# Substitutions in a nanobody against glutaredoxin

We begin with a nanobody that was modelled with its CDR2 loop and neighbouring framework against the strands and one helix of glutaredoxin.

The target: MSDFDQVPGEEPQVDERPRVTVYVKPSGKGLPVCQGCKATLRKLDEAGIPHNKIIVHDDHLELIDELKREATALGVACEMPFVHVYYPATTDETTWFGYQPDKINKLKEDHS

The starting binder: EVQLVESGGGLVQAGGSLRLSCVASGIDISYNPMAWYRQPPGNERDWVATIRFGAIYYADSVKGRFTVSRDNAKNTLYLQMNSLEPEDTATYYCWDSRNRIWGQGTLVTVSS

The predicted pose of the binder on its target:
Amino acid sequence: MSDFDQVPGEEPQVDERPRVTVYVKPSGKGLPVCQGCKATLRKLDEAGIPHNKIIVHDDHLELIDELKREATALGVACEMPFVHVYYPATTDETTWFGYQPDKINKLKEDHS
Amino acid sequence: EVQLVESGGGLVQAGGSLRLSCVASGIDISYNPMAWYRQPPGNERDWVATIRFGAIYYADSVKGRFTVSRDNAKNTLYLQMNSLEPEDTATYYCWDSRNRIWGQGTLVTVSS
Repeated sequence: MSDFDQVPGEEPQVDERPRVTVYVKPSGKGLPVCQGCKATLRKLDEAGIPHNKIIVHDDHLELIDELKREATALGVACEMPFVHVYYPATTDETTWFGYQPDKINKLKEDHS
Repeated sequence: EVQLVESGGGLVQAGGSLRLSCVASGIDISYNPMAWYRQPPGNERDWVATIRFGAIYYADSVKGRFTVSRDNAKNTLYLQMNSLEPEDTATYYCWDSRNRIWGQGTLVTVSS
């Protein structure tokens, strides 16, 4: 199983399932609460959508630059959370920033 | 002209190692979402690994044995393959998700 893959080990050798990764702000004492991050993770859990979580730290300079480039391409602010969905079978992918329950609802349709 | 060129394939005994390279020309793949796919003889192209947004995802069949890395200064993506098995025999392709370009492939043959 890959580090970010929640698919059980009983699946076929060819991995056809989409991969969902949620990028979030660090949390804990003395740090602001990312309400969008919490809402996104909760919505994914409630929808039964397997996903991985990556905490974006201030010193992850290359990742931060990559996220800023993606936000510019999407025409939005680079505000966490960031969600990336990858479809290995077709090489398609979808990304968004912020809490977007309509996109999560649509993603649930793709997983069924 | 724009192209991705894989190299480093060859014949290797089971348990051996190979390192594949994917060199881009005519485009800059630094920080691009990139992937490795493989096509076993007579079979469909299978996903191997993806690097995007600071994360590396592996297919279950290669996790722990294969490692993706890149050298942005050399405009090159790598696939280190260890503990090779006959089932790893395939033509290996790199994929640039941003520009939607496939490489030409490099053949890896693993003998028992």

Nothing was measured in a lab, so every structure and outcome here is a computed prediction. Numbering is sequential along each chain, without an antibody scheme.

In CDR2, the binder's Phe53 nestled among target residues including Tyr23, Phe82 and His84, while its Arg52 paired with target Glu70 and Glu93. Its framework residues Tyr37 and Trp47 met target Tyr86 and Pro88. Each mutant was built on, and compared with, the best design so far, which I'll call the template.

## Y31I

The binder's Tyr31, in CDR1, rested against target Glu62. Modelling suggested that with isoleucine there the binder gained affinity, and this mutant became the template. Ile31 leaned on target Arg69 instead, perhaps fitting the hydrocarbon stretch of that side chain.

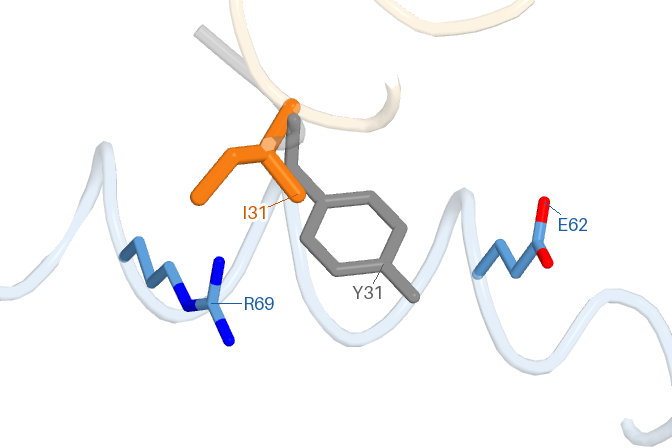
Y31I with target Glu62 and Arg69, showing the old side chain in gray, the new one in orange and target residues in blue. The close-ups each come from a single predicted structure, whose polar contacts are dashed; a bond that most other predictions lack is treated as absent in the text.

## I31D

Next, aspartate replaced that isoleucine beside target Arg69. The predicted outlook for binding was strongly negative, and the template stood. No reliable pose emerged, so contacts cannot tell us why.

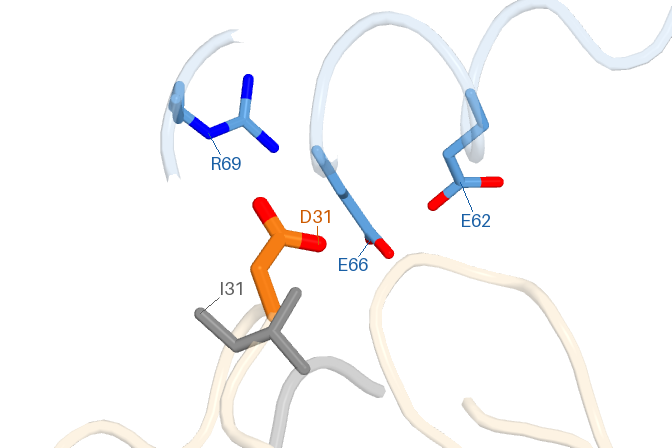
I31D with target Glu62, Glu66 and Arg69.

## Y57F/R100F

The binder's Tyr57, in CDR2, hydrogen-bonded to target Thr21 and His84, while Arg100, in CDR3, grazed target Thr91. This double mutant was predicted to bind less avidly and was set aside. Phe57 still touched Thr21, and Phe100 found no lasting partner. Losing the tyrosine's hydrogen bonds may have mattered, but the two substitutions cannot be separated.

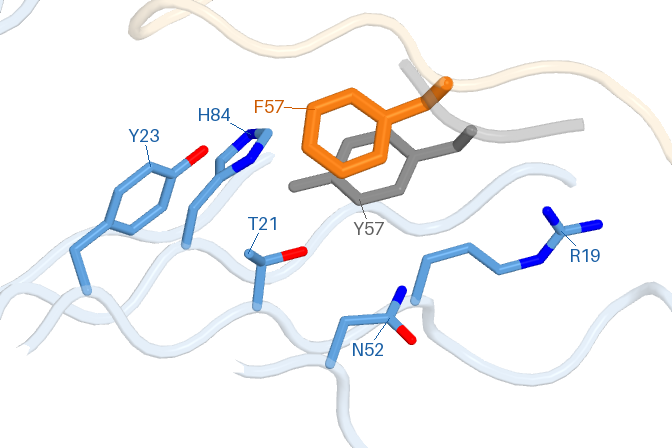
Y57F with target Arg19, Thr21 and His84.

## A35R

Ala35, in the binder's CDR1, only brushed target Tyr86. With arginine introduced, binding was expected to stay about the same, so alanine remained. Arg35 formed a salt bridge with target Glu93 and hydrogen bonds to Thr91, but the pose shifted and the binder's Tyr37 lost its hydrogen bonds. Gains and losses plausibly cancelled.

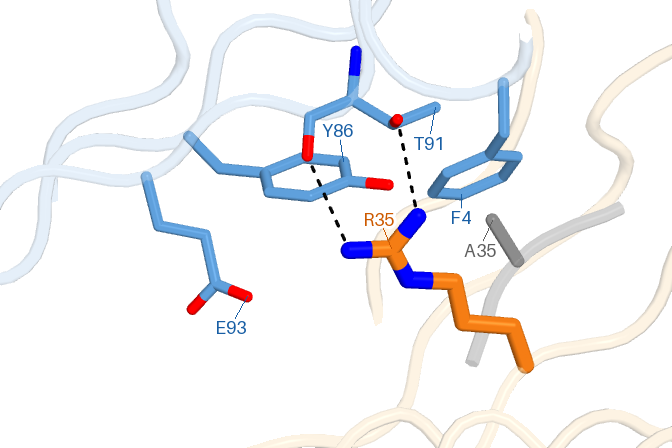
A35R with target Tyr86, Thr91 and Glu93.

## R52L/Y57Q

The binder's Arg52 formed salt bridges with target Glu66, Glu70 and Glu93, and its Tyr57 bonded to Thr21 and His84. Predicted affinity after both substitutions was reduced, and neither was kept. The binder adopted a different pose, with Leu52 against target Leu67 and Phe82 and Gln57 bonded to Glu70. Removing a positive charge from an acidic patch is one possible cause.

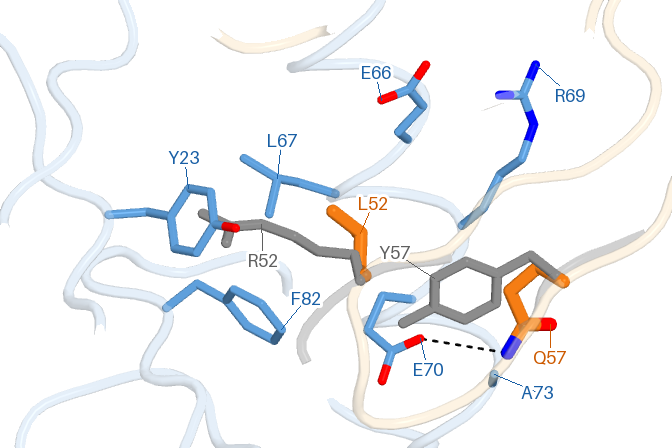
R52L/Y57Q with target Glu66, Leu67, Glu70 and Phe82, the old binder laid onto the new pose.

## F53L

The binder's Phe53 filled a pocket lined by target Tyr23, Glu66, Leu67, Glu70, Phe82, His84 and Thr95. When leucine took its place, modelled binding weakened, so phenylalanine stayed. Leu53 reached target Leu63 but lost Leu67, Glu70, His84 and Thr95, suggesting that it filled the pocket less well than a flat ring.

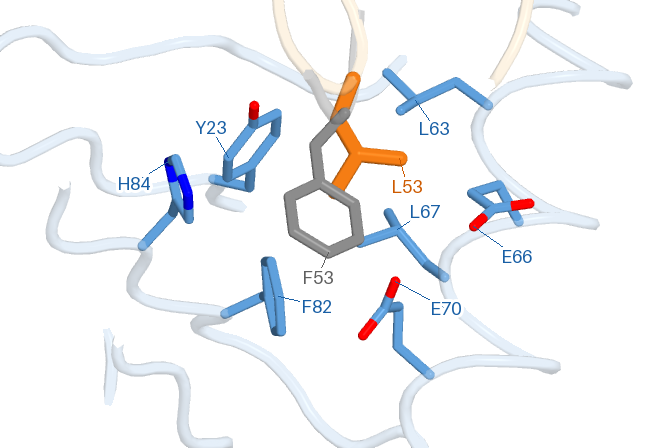
F53L with target Tyr23, Leu63, Phe82 and His84.

## Y57D/R100K

We return to the binder's Tyr57, bonded to target Thr21 and His84, and Arg100, at the edge of target Thr91. Modelling suggested a gain in affinity, and both substitutions entered the template. Asp57 formed a salt bridge with target Arg19, as the backbone of the binder's Tyr58 gained a hydrogen bond to that arginine. Lys100 remained peripheral. That points toward position 57, though the pair was not separated.

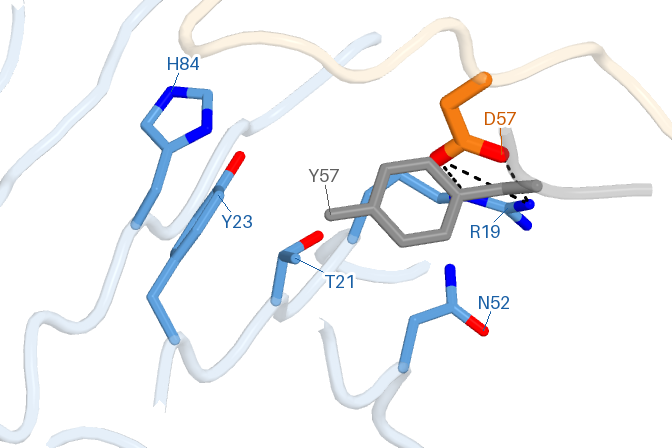
Y57D with target Arg19, Thr21 and His84.

## F53Y/D57F

Here the binder's Phe53 sat in its pocket and Asp57 paired with target Arg19. The computed binding outlook was sharply negative, and the mutant was dropped. Tyr53 stayed in the pocket and hydrogen-bonded to target Glu70, while the binder's Arg52 lost its bridge to that glutamate. Phe57 lay against target Thr21 and His84, giving up Arg19. Either substitution could have been costly.

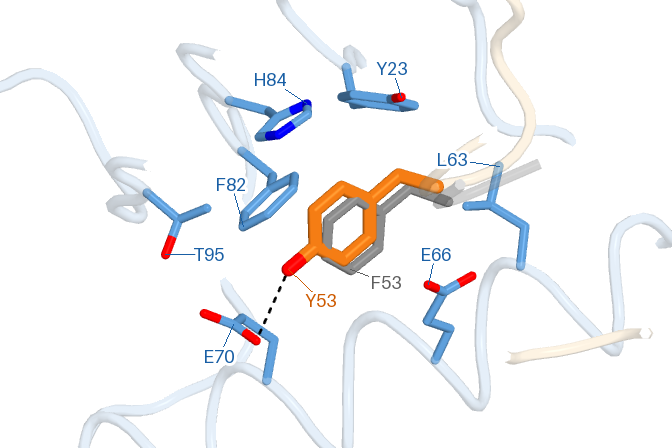
F53Y with target Tyr23, Glu70, Phe82 and His84.

## D57Q

Glutamine alone now replaced the binder's Asp57, the partner of target Arg19. This mutant was predicted to bind less avidly, leaving the template unchanged. Gln57 bonded to target Thr21, but both the salt bridge and the binder's Tyr58 backbone bond to Arg19 disappeared. The longer side chain may have suited this spot poorly.

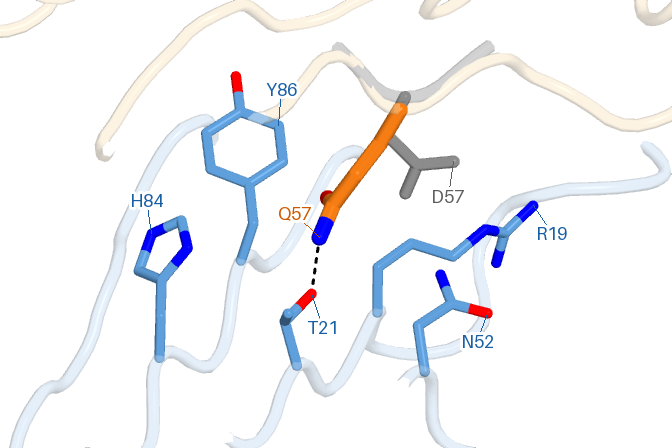
D57Q with target Arg19 and Thr21.

## F53I/D57N

This pair altered the binder's pocket-filling Phe53 and its Asp57 beside target Arg19. With both introduced, binding was expected to weaken, and they were discarded. Ile53 missed target His84 and Thr95, much as leucine had, and Asn57 made only glancing contact. New links from CDR1 to target Arg69 apparently did not compensate.

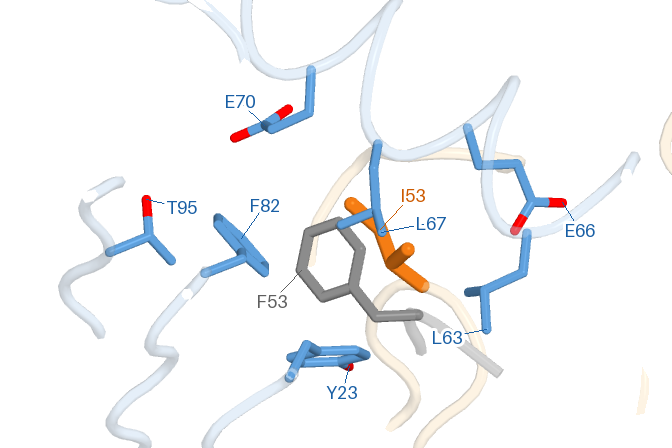
F53I with target Tyr23, Leu67, Phe82 and Thr95.

## T50S

Thr50, in the binder's CDR2, lightly touched target Tyr86. Predicted affinity fell with serine, so threonine was retained. Ser50 touched Tyr86 just as lightly, but the binder's Tyr37 lost its packing against target Pro88. The missing methyl group may have supported nearby residues, though the contacts say little.

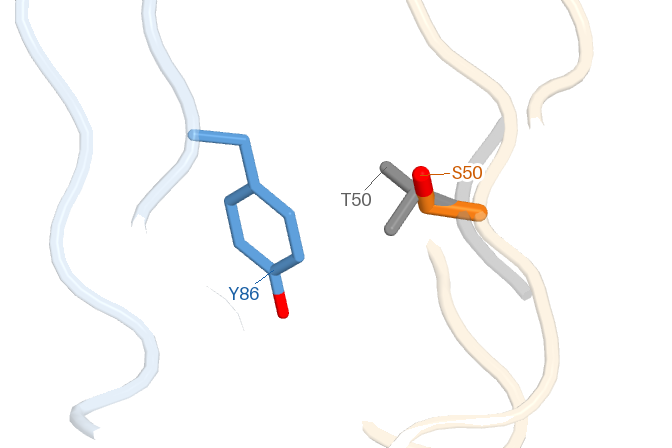
T50S with target Tyr86.

## I31D/S97N

The binder's Ile31 leaned on target Arg69, while Ser97, in CDR3, skimmed target Tyr86 and Glu93. When both substitutions were made, modelled binding improved, giving a new template. Asn97 hydrogen-bonded to the backbone of target Thr91, and the binder's Arg52 regained its bridge to Glu66. Asp31 had no consistent contact.

Recall that I31D alone fared very badly on an earlier template. Asn97 is therefore the more plausible contributor, but it was never tested alone, and the background had changed too.

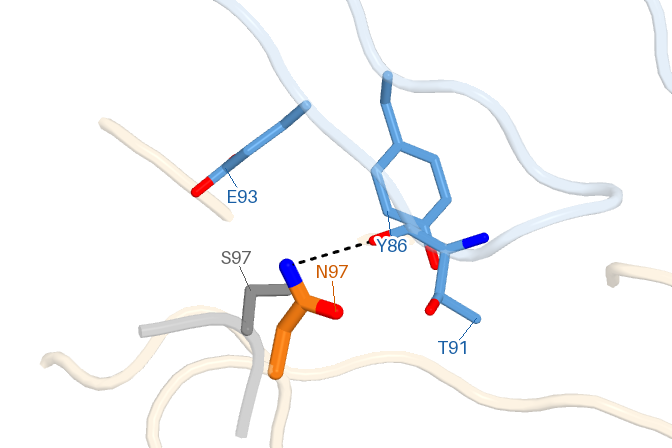
S97N with target Tyr86, Thr91 and Glu93.

## R52M/D57P

The binder's Arg52 bridged to target Glu66 and Glu93, and its Asp57 to Arg19. Modelling suggested a large loss of affinity, and the template was kept. Met52 preserved the backbone bond to target Tyr23 and the contact with His84, while Pro57 held on to nothing. The salt bridges at both positions were gone, and proline may also have strained the backbone.

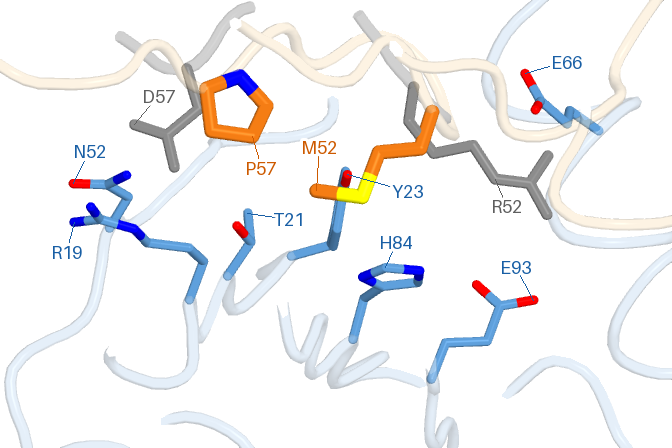
R52M/D57P with target Arg19, Tyr23, Glu66 and Glu93.

## N97D

The binder's Asn97 was hydrogen-bonded to the backbone of target Thr91. With aspartate, the predicted outlook was much poorer, so asparagine stayed. Asp97 lost that bond and sat near target Glu93. The two side chains are nearly the same shape, so the likely causes were charge repulsion and the loss of a hydrogen-bond donor.

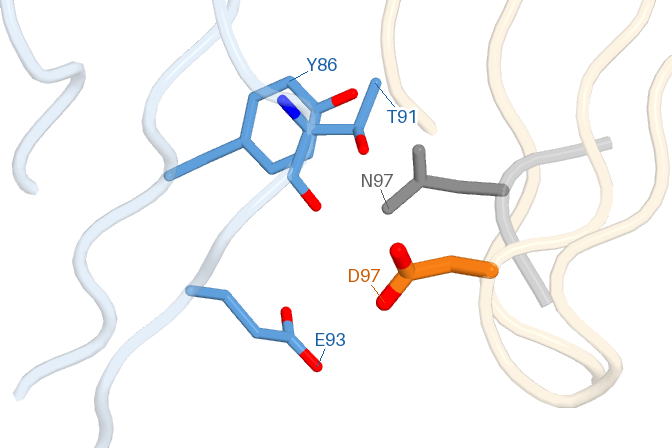
N97D with target Thr91 and Glu93.

## D57N

Now asparagine alone replaced the binder's Asp57 opposite target Arg19. The mutant was predicted to bind about as well as the template, which remained in place. Asn57 traded the salt bridge for hydrogen bonds to target Thr21 and Asn52. So charge seemed dispensable here if a short polar side chain found other partners.

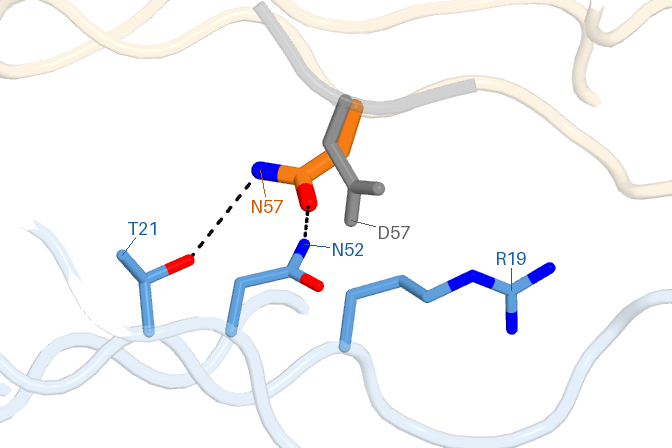
D57N with target Arg19, Thr21 and Asn52.

## D28T

Asp28, in the binder's CDR1, had no stable contact with the target. With threonine there, binding was expected to change little, and the substitution was not adopted. Thr28 also stayed clear of the target, and a new bond from the binder's Lys100 to the target's Thr91 backbone brought no evident benefit.

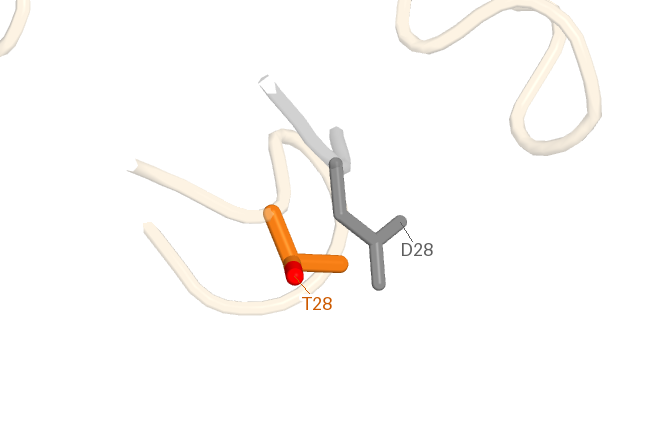
D28T, with no target residue close enough to be drawn.

## I56T

Ile56, in the binder's CDR2, likewise lacked a regular target partner. Predicted affinity with threonine was essentially unchanged, and isoleucine remained. Thr56 made no lasting contact either, which probably explains the tolerance, although a few contacts shifted elsewhere.

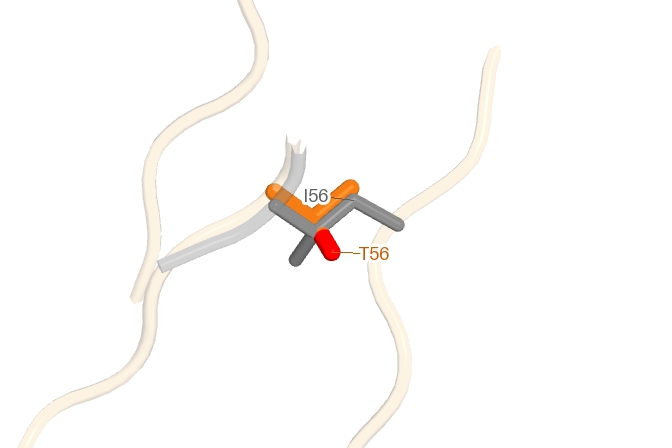
I56T, with no target residue near enough to show.

## The resulting design

The best design was the I31D/S97N mutant, which carried Y31D/Y57D/S97N/R100K relative to the start. It was predicted to bind far better than the starting nanobody, with moderate confidence in the modelled interface.

Its sequence: EVQLVESGGGLVQAGGSLRLSCVASGIDISDNPMAWYRQPPGNERDWVATIRFGAIDYADSVKGRFTVSRDNAKNTLYLQMNSLEPEDTATYYCWDNRNKIWGQGTLVTVSS

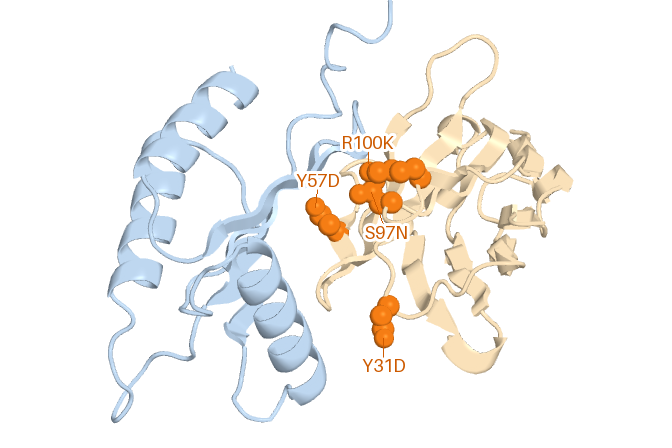
The final complex, with the target in pale blue, the binder in pale orange and side chains that differ from the start as orange spheres.

## What this target wants

The predictions favored a binder anchored by CDR2. At position 53 they preferred phenylalanine, filling the target pocket around Tyr23, Phe82 and His84. At 52 they favored arginine facing target Glu66 and Glu93, though it was only ever replaced alongside position 57. At 57 they favored a short polar residue, aspartate or asparagine, near target Arg19 and Thr21.

Along the target's Tyr86, Pro88 and Thr91, the best model kept the binder's aromatic Tyr37, Trp47 and Trp95, none of which was varied. Threonine was favored over serine at binder position 50, and at 97 a neutral amide that could bond to the target's Thr91 backbone. Positions 28 and 56 tolerated threonine, while the effect of aspartate at 31 depended on context.

Finally, the predictions argued against leucine at 53, glutamine at 57 and, most strongly among the explained single substitutions, a negative charge at 97 beside target Glu93.